Researcher: The target is a DegT/DnrJ/EryC1/StrS aminotransferase family protein from Comamonadaceae.

Its sequence is MGSAIGGYFELELPFSREAGRHQGGLAYQSARAAFFALLRSARPRPGRIWMPYFICDAMIAPLRQLGIEVLYYPLDNEFGIAGDVALRGNDWLLYVNYFGICSGQVQKALAHFPVERVVIDCSQAWFEEPASCMANIYSPRKFFGVPDGGILYSNLSVALGHDQDEGSFSRMGHLLKRLAGEPESGYGDYLSAEAGLGDLEPRRMSSLTHRLLASIDQQSAREARNRNYAQLHAWLGCHNALSLPTQVDAPLCYPFLCTDQKLRGKLLARRIFTPTYWNEVLNRVAPDAIEAGWVKGLIPLPVDHRYGIDEMEKIARAIHE

The starting minibinder is MVELDNGDKIYVFKEEDDDGDYEYIVIYEKKDGDIYIYEFFVDDEDITPDSLQYVVLMDNIDF

A model of the two together, with the target as the first chain:
């Protein structure tokens, strides 16, 4: 059957010169669906999984749906595993490469725990190579203007879903509104897109998301993130209560911790939008836990490839005023 | 108060303190009863309702 010739145009996007990252992984509609596929394929199924307190509910949901017990572990002030984690029987452990800056902590976890029992959540660490362990999970929409996607690397035999996801077409509205105008007008579309990703049943990543990813110069995005991160760190590092690693590569954000209660309001008044990671954590931990302090005071400053030195300077000035 | 299509509700309160600074208190009430509270402090600047809704809704969506 020959290719179609003529008729109406498609949305015009370039192809990137180089293949994007993670072409060797299994691609699903979301990271949580990828995790659910992994869990269903496990033989034997783990009865318990050690999860950090500092994580979103979306990554807990697959465990609850499969009746797997959640055991929580605390982190230390460098996002390292704290407390006495002892894997028993068929236990798994999940560790998050927080903000894409915790590759050192990933290596410590893999040196300490049996690698065949460790899942690394790289949803915040797109540019890290998959670690040599049971599984790695990636989320392209955290780094690029794509509506969805989740990529799994695993040494388990994990099935791709029978169906290809078709939901991407309905998850584009906020991307198009941000492209054409202001993000505030698109938050309803953003909510709708996120609600559509609540379905854990694994489906293959859509052809639309594959095509959108193929249009992105990922190496230029990597370089931009590194320049922006270094610039913010040069200006803000002495005021940051976090002790950040010296070696980072294309992180999700510049995580900034301070006690100034006016800072979030100042940023927001200047339309500098920073998420809170993650209000639901406050329901899991004591009020004086380190993770509660991060929910309240850790500000993930944007460093992505849409921005350059002018935007980084605006952020630094808002913080210093 | 704004009621979202999914049944969630957002309440916004703005208060001025003795120094002329403002505090925005935003209450996000999920339809299942969970409540999340946000506080934003500013000098004499305003935060638009659209910006407040945007950041609160972003925080209640998984990453």

Where does it sit?

Modeller: Its fourth strand and adjoining loop lie against the target helix spanning K262 to R270. Its own helix reaches across target F273 to T276 toward Y187 and L191. All structures and binding outcomes here are computed predictions, not measurements.

Researcher: Binder F40 rests on target R264, G265 and L268, while binder D59 touches P275 and hydrogen-bonds to T276. Is F40E with D59H deleterious?

Modeller: Yes, predicted binding weakens, and no reliable pose emerges. A charge beside target L268 or disrupted bonding to T276 could be responsible.

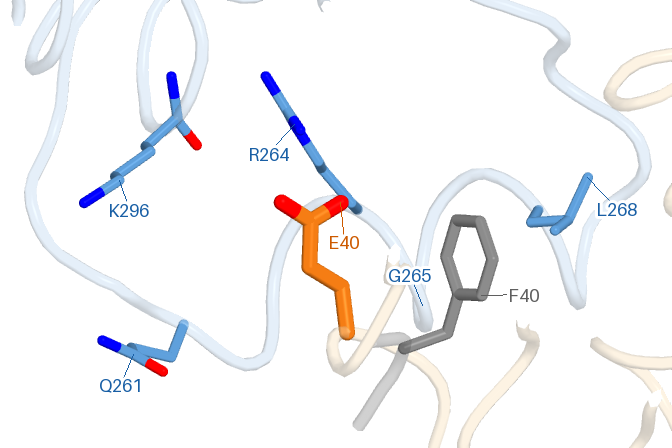
F40E overlaid on the earlier pose near target R264, G265 and L268, with the old side chain gray, the new orange and target residues blue. Here and below, any dashes link polar atoms that lie close in one sampled model; the text goes by what most predictions agree on, which may be fewer bonds.

Researcher: Binder E45 touches target A269 and salt-bridges R270; binder L52 grazes L268. Does E45L with L52E make a better binder?

Modeller: No, a poorer one is predicted, with uncertain placement. Leucine cannot form that salt bridge, which may contribute.

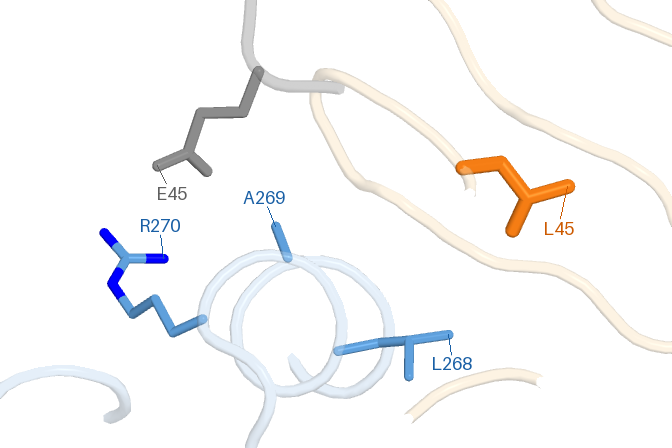
E45L overlaid on the earlier pose near target A269 and R270.

Researcher: Binder Y36 lies against target N279, and F40 against R264, G265 and L268. How do Y36L and F40M affect binding?

Modeller: Predicted strength decreases, with no dependable pose. Flexible methionine may cover the target helix less well than a flat ring.

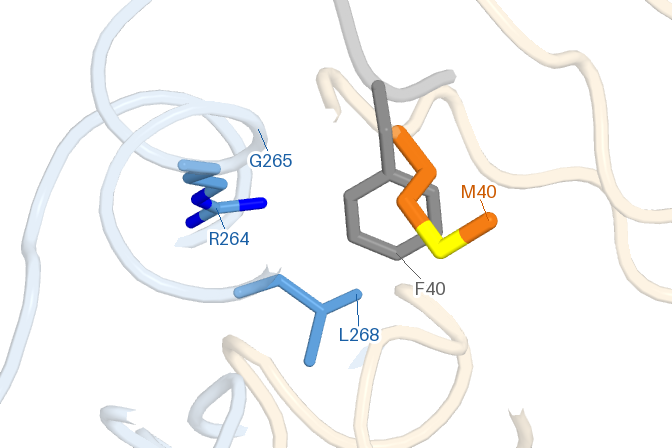
F40M overlaid on the earlier pose near target R264, G265 and L268.

Researcher: Is Y36K with L57V deleterious? Binder Y36 touches target N279, and L57 touches Y187 and L191.

Modeller: No, it is predicted to be advantageous, and both changes carry forward. Binder V57 keeps those nonpolar partners, K36 finds no lasting contact, and S51 gains a hydrogen bond to target E184. These contacts don't clearly explain the gain.

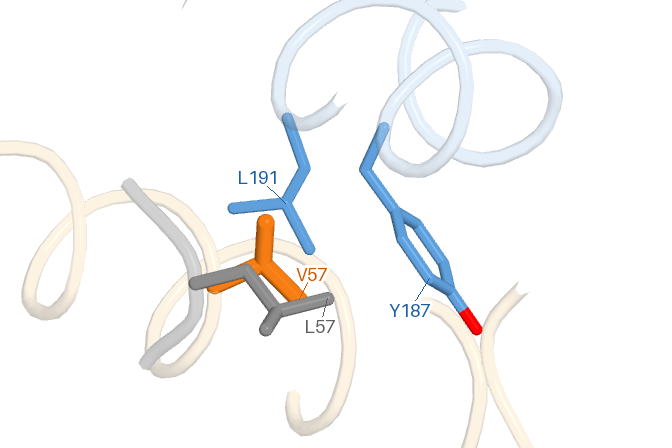
L57V beside target Y187 and L191.

Researcher: Does V2K, Y28H, E45Q and D59I beat the best design so far? Binder V2 and Y28 graze target Y187 and L191, respectively. Binder E45 pairs with R270, and D59 with R264 while hydrogen-bonding to T276.

Modeller: No, predicted binding is far poorer, and the pose is unresolved. Removing both acids plausibly costs their pairings with the target arginines.

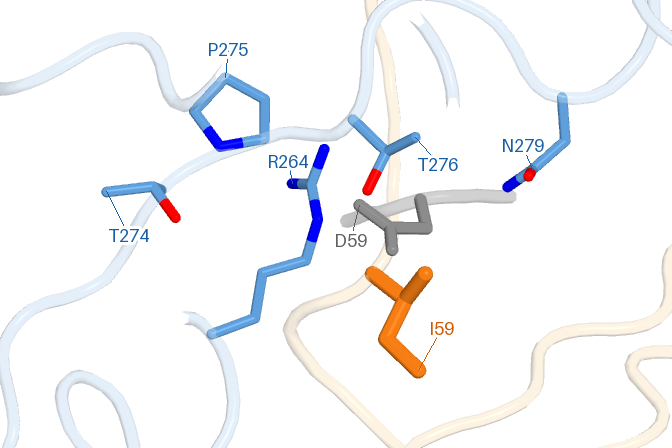
D59I beside target R264, P275 and T276.

Researcher: Binder Y28 skims target L191; binder D62 touches A58 and sits near the like-charged E280. What is the impact of Y28V with D62W?

Modeller: Predicted strength falls sharply, leaving no trustworthy pose. Tryptophan may crowd a polar pocket, or valine may undermine the binder's fold.

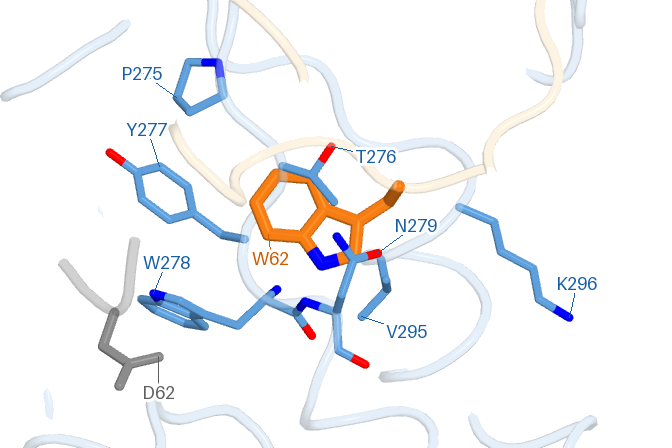
D62W overlaid on the earlier pose near target Y277, W278 and N279.

Researcher: Are F41I, Q53L and I61T deleterious together? Binder F41 touches target Q261 and K262, Q53 hydrogen-bonds to Y187, and I61 meets Y190, L191 and E194.

Modeller: No, predicted binding improves, so this becomes the best design so far. Binder I41 retains K262, L53 lies against Y187, and T61 keeps the same neighbours. Binder D62 gains a salt bridge to target R141. Leucine may suit the tyrosine's face, and threonine the partly polar patch around E194.

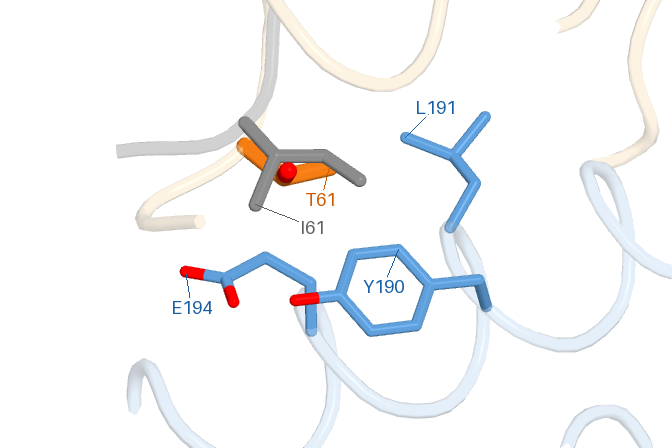
I61T beside target Y190, L191 and E194.

Researcher: Binder L4 touches target L191, D43 salt-bridges K262, and D46 brushes A269. Is the L4V, D43E, D46L candidate better?

Modeller: No, it is predicted to be poorer. All three positions keep their partners, so the cause is unclear, though binder F63 loses contact with target Y190.

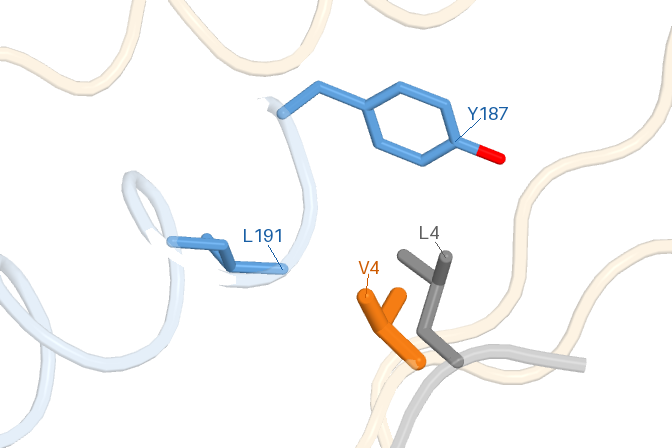
L4V beside target Y187 and L191.

Researcher: What do F40I and D46V do? Binder F40 covers target G265 and L268, and D46 only skims A269.

Modeller: Predicted strength drops steeply, without a credible pose. Glycine leaves a flat opening on the target helix that may suit a ring better than branched isoleucine. Valine could also disturb the binder's loop.

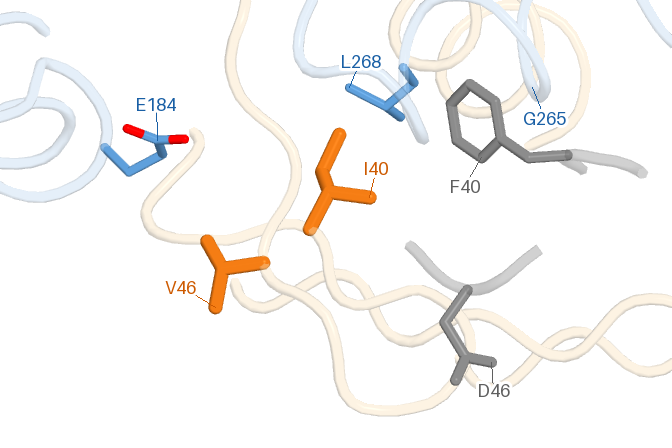
F40I and D46V overlaid on the earlier pose near target G265 and L268.

Researcher: Is combining D43E, E45D, S51D and T61I deleterious? Binder D43 and E45 pair with target K262 and R270. Binder S51 touches L268 and F273, and T61 touches Y190, L191 and E194.

Modeller: Yes, severely so in the prediction. Binder E43 and I61 keep their partners, but the shorter D45 loses R270. Binder D51 gains a salt bridge to target R271 yet sits near E184, where repulsion may outweigh it.

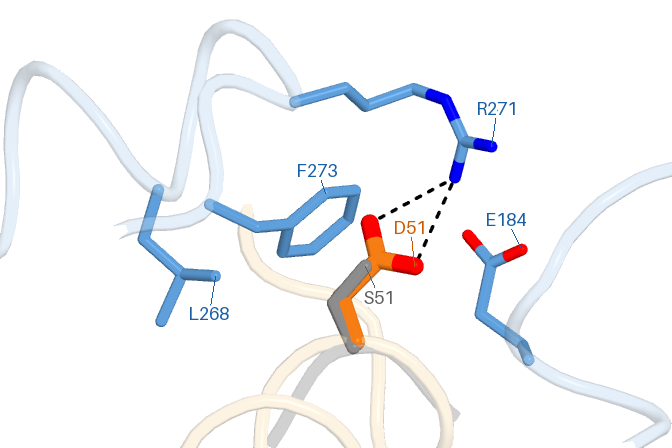
S51D among target E184, L268, R271 and F273.

Researcher: Binder D59 hydrogen-bonds to target T276, and F63 rests on Y190 and P275. Does D59S with F63H give a better binder?

Modeller: Yes, by prediction, and both changes are kept. Binder S59 preserves the bond to T276's backbone and touches P275, suggesting that a small polar group suffices. Binder H63 meets target C56 and bonds through its backbone to K142. Elsewhere, binder K36 pairs with target E280, while D62 loses its salt bridges.

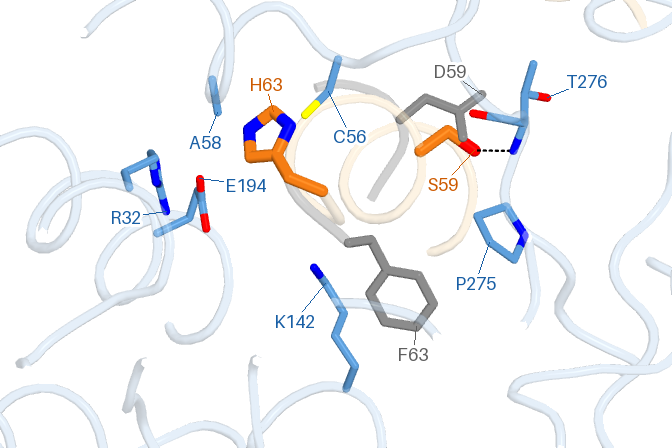
F63H and D59S near target C56, K142, P275 and T276.

Researcher: What is the impact of F40Y, S51A, M58Y and N60V? Binder F40 covers target R264, G265 and L268, S51 touches L268 and F273, M58 spans F273 to P275, and N60 has no consistent partner.

Modeller: Predicted strength increases, and all four carry forward. Binder Y40 covers the same patch, A51 touches F273, Y58 meets Y190 and P275, and V60 stays unengaged. Aromatic packing may help, though no change is tested alone.

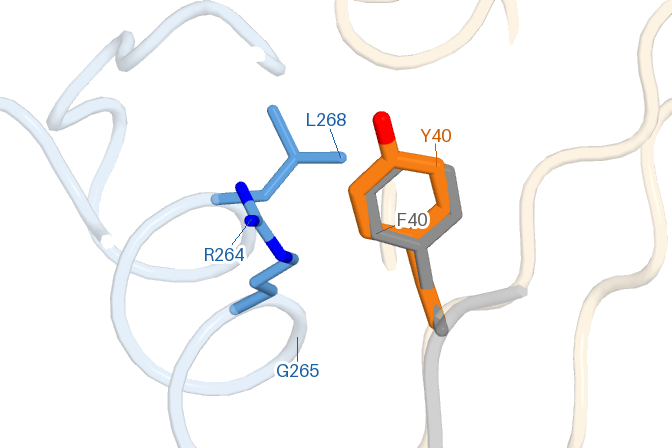
F40Y beside target R264, G265 and L268.

Researcher: Are Y38H, Y40H and T61R deleterious? Binder Y38 touches target T276 and N279, Y40 covers R264, G265 and L268, and T61 meets Y190 and E194.

Modeller: Yes, a large loss is predicted. Binder H38 only grazes N279 and H40 loses steady contact, suggesting that the smaller rings cover too little. Binder R61 approaches target R141 and K142, probably meeting repulsion.

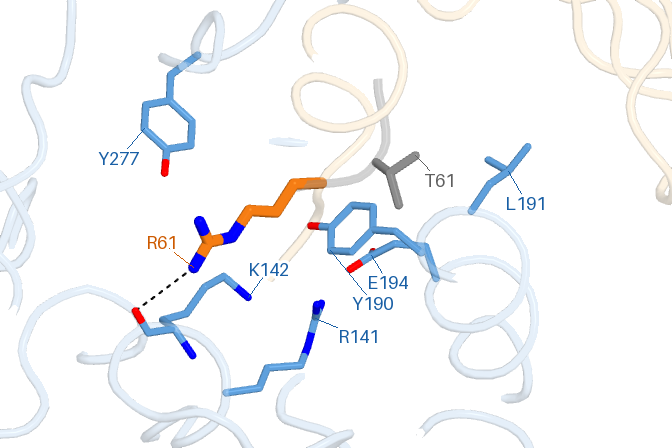
T61R near target R141, K142 and Y190.

Researcher: Binder V57 touches target Y187 and L191, and T61 touches Y190 and E194. Binder H63 nestles against C56 and A58, hydrogen-bonding to K142, W278 and E194. Does V57Y, T61Y and H63Y bind better?

Modeller: No, far worse in the model. Binder Y57 keeps its partners and Y61 trades Y190 for L191. Binder Y63 reaches target R32 but loses the bonds to E194 and W278. The added bulk may disturb this polar network.

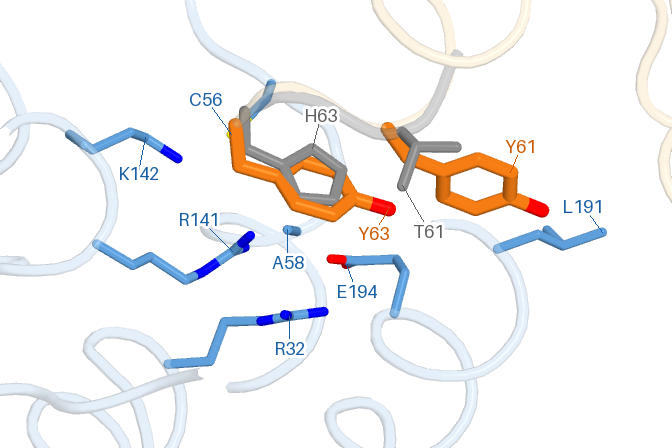
H63Y and T61Y near target R32, K142, L191 and E194.

Researcher: How do D21T, Y38I, D46E and Y58F affect binding? Binder D21 salt-bridges target K262, Y38 touches T276 and N279, D46 grazes A269, and Y58 meets Y190 and P275.

Modeller: Predicted strength decreases greatly, and the binder shifts. Its E46 and F58 keep their partners, but T21 and I38 disengage, making the lost salt bridge and ring packing the likelier causes.

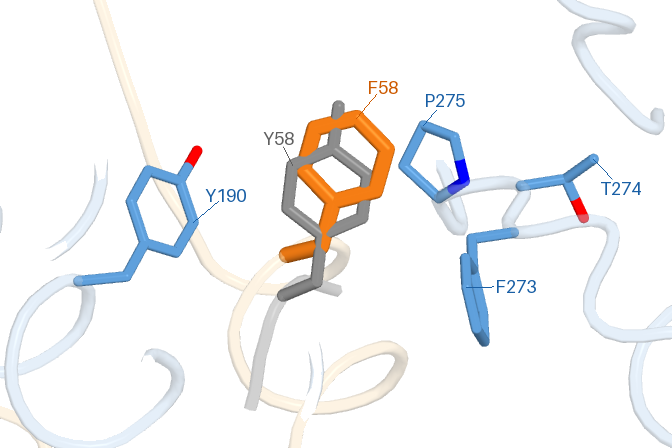
Y58F beside target Y190 and P275.

Researcher: Which design comes out best overall?

Modeller: The candidate that adds F40Y, S51A, M58Y and N60V to the earlier Y36K, L57V, F41I, Q53L, I61T, D59S and F63H. Its modelled interface is confident, and its predicted binding far exceeds the starting design's.

Its sequence is MVELDNGDKIYVFKEEDDDGDYEYIVIYEKKDGDIKIYEYIVDDEDITPDALLYVVVYSVTDH

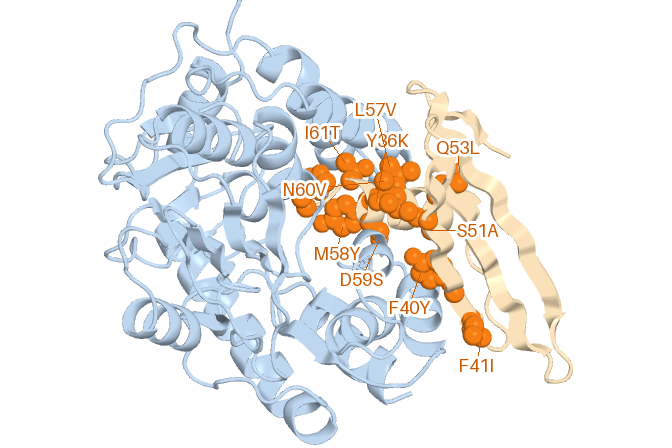
The final complex, with the target pale blue, the binder pale orange and side chains differing from the start as orange spheres.

Researcher: What does this target want from a binder?

Modeller: Changes always come in groups, so individual preferences are inferences. The predictions favor phenylalanine or tyrosine at binder position 40, over target G265 and L268, and tyrosine at 38, against T276 and N279. They favor acids at binder 21 and 43 for target K262, and glutamate at 45 to reach R270.

Along the binder helix, they favor nonpolar side chains at 53 and 57 against target Y187, a small uncharged residue at 51, and tyrosine at 58 beside Y190 and P275. Toward the tail, compact polar residues fare best: serine at 59 for target T276, threonine at 61, aspartate at 62 and histidine at 63 for E194.

The predictions argue against shrinking the rings at binder 38 and 40, removing or shortening the acid at 45, crowding positions 61 to 63, and placing like charges beside target E184, R141 or K142.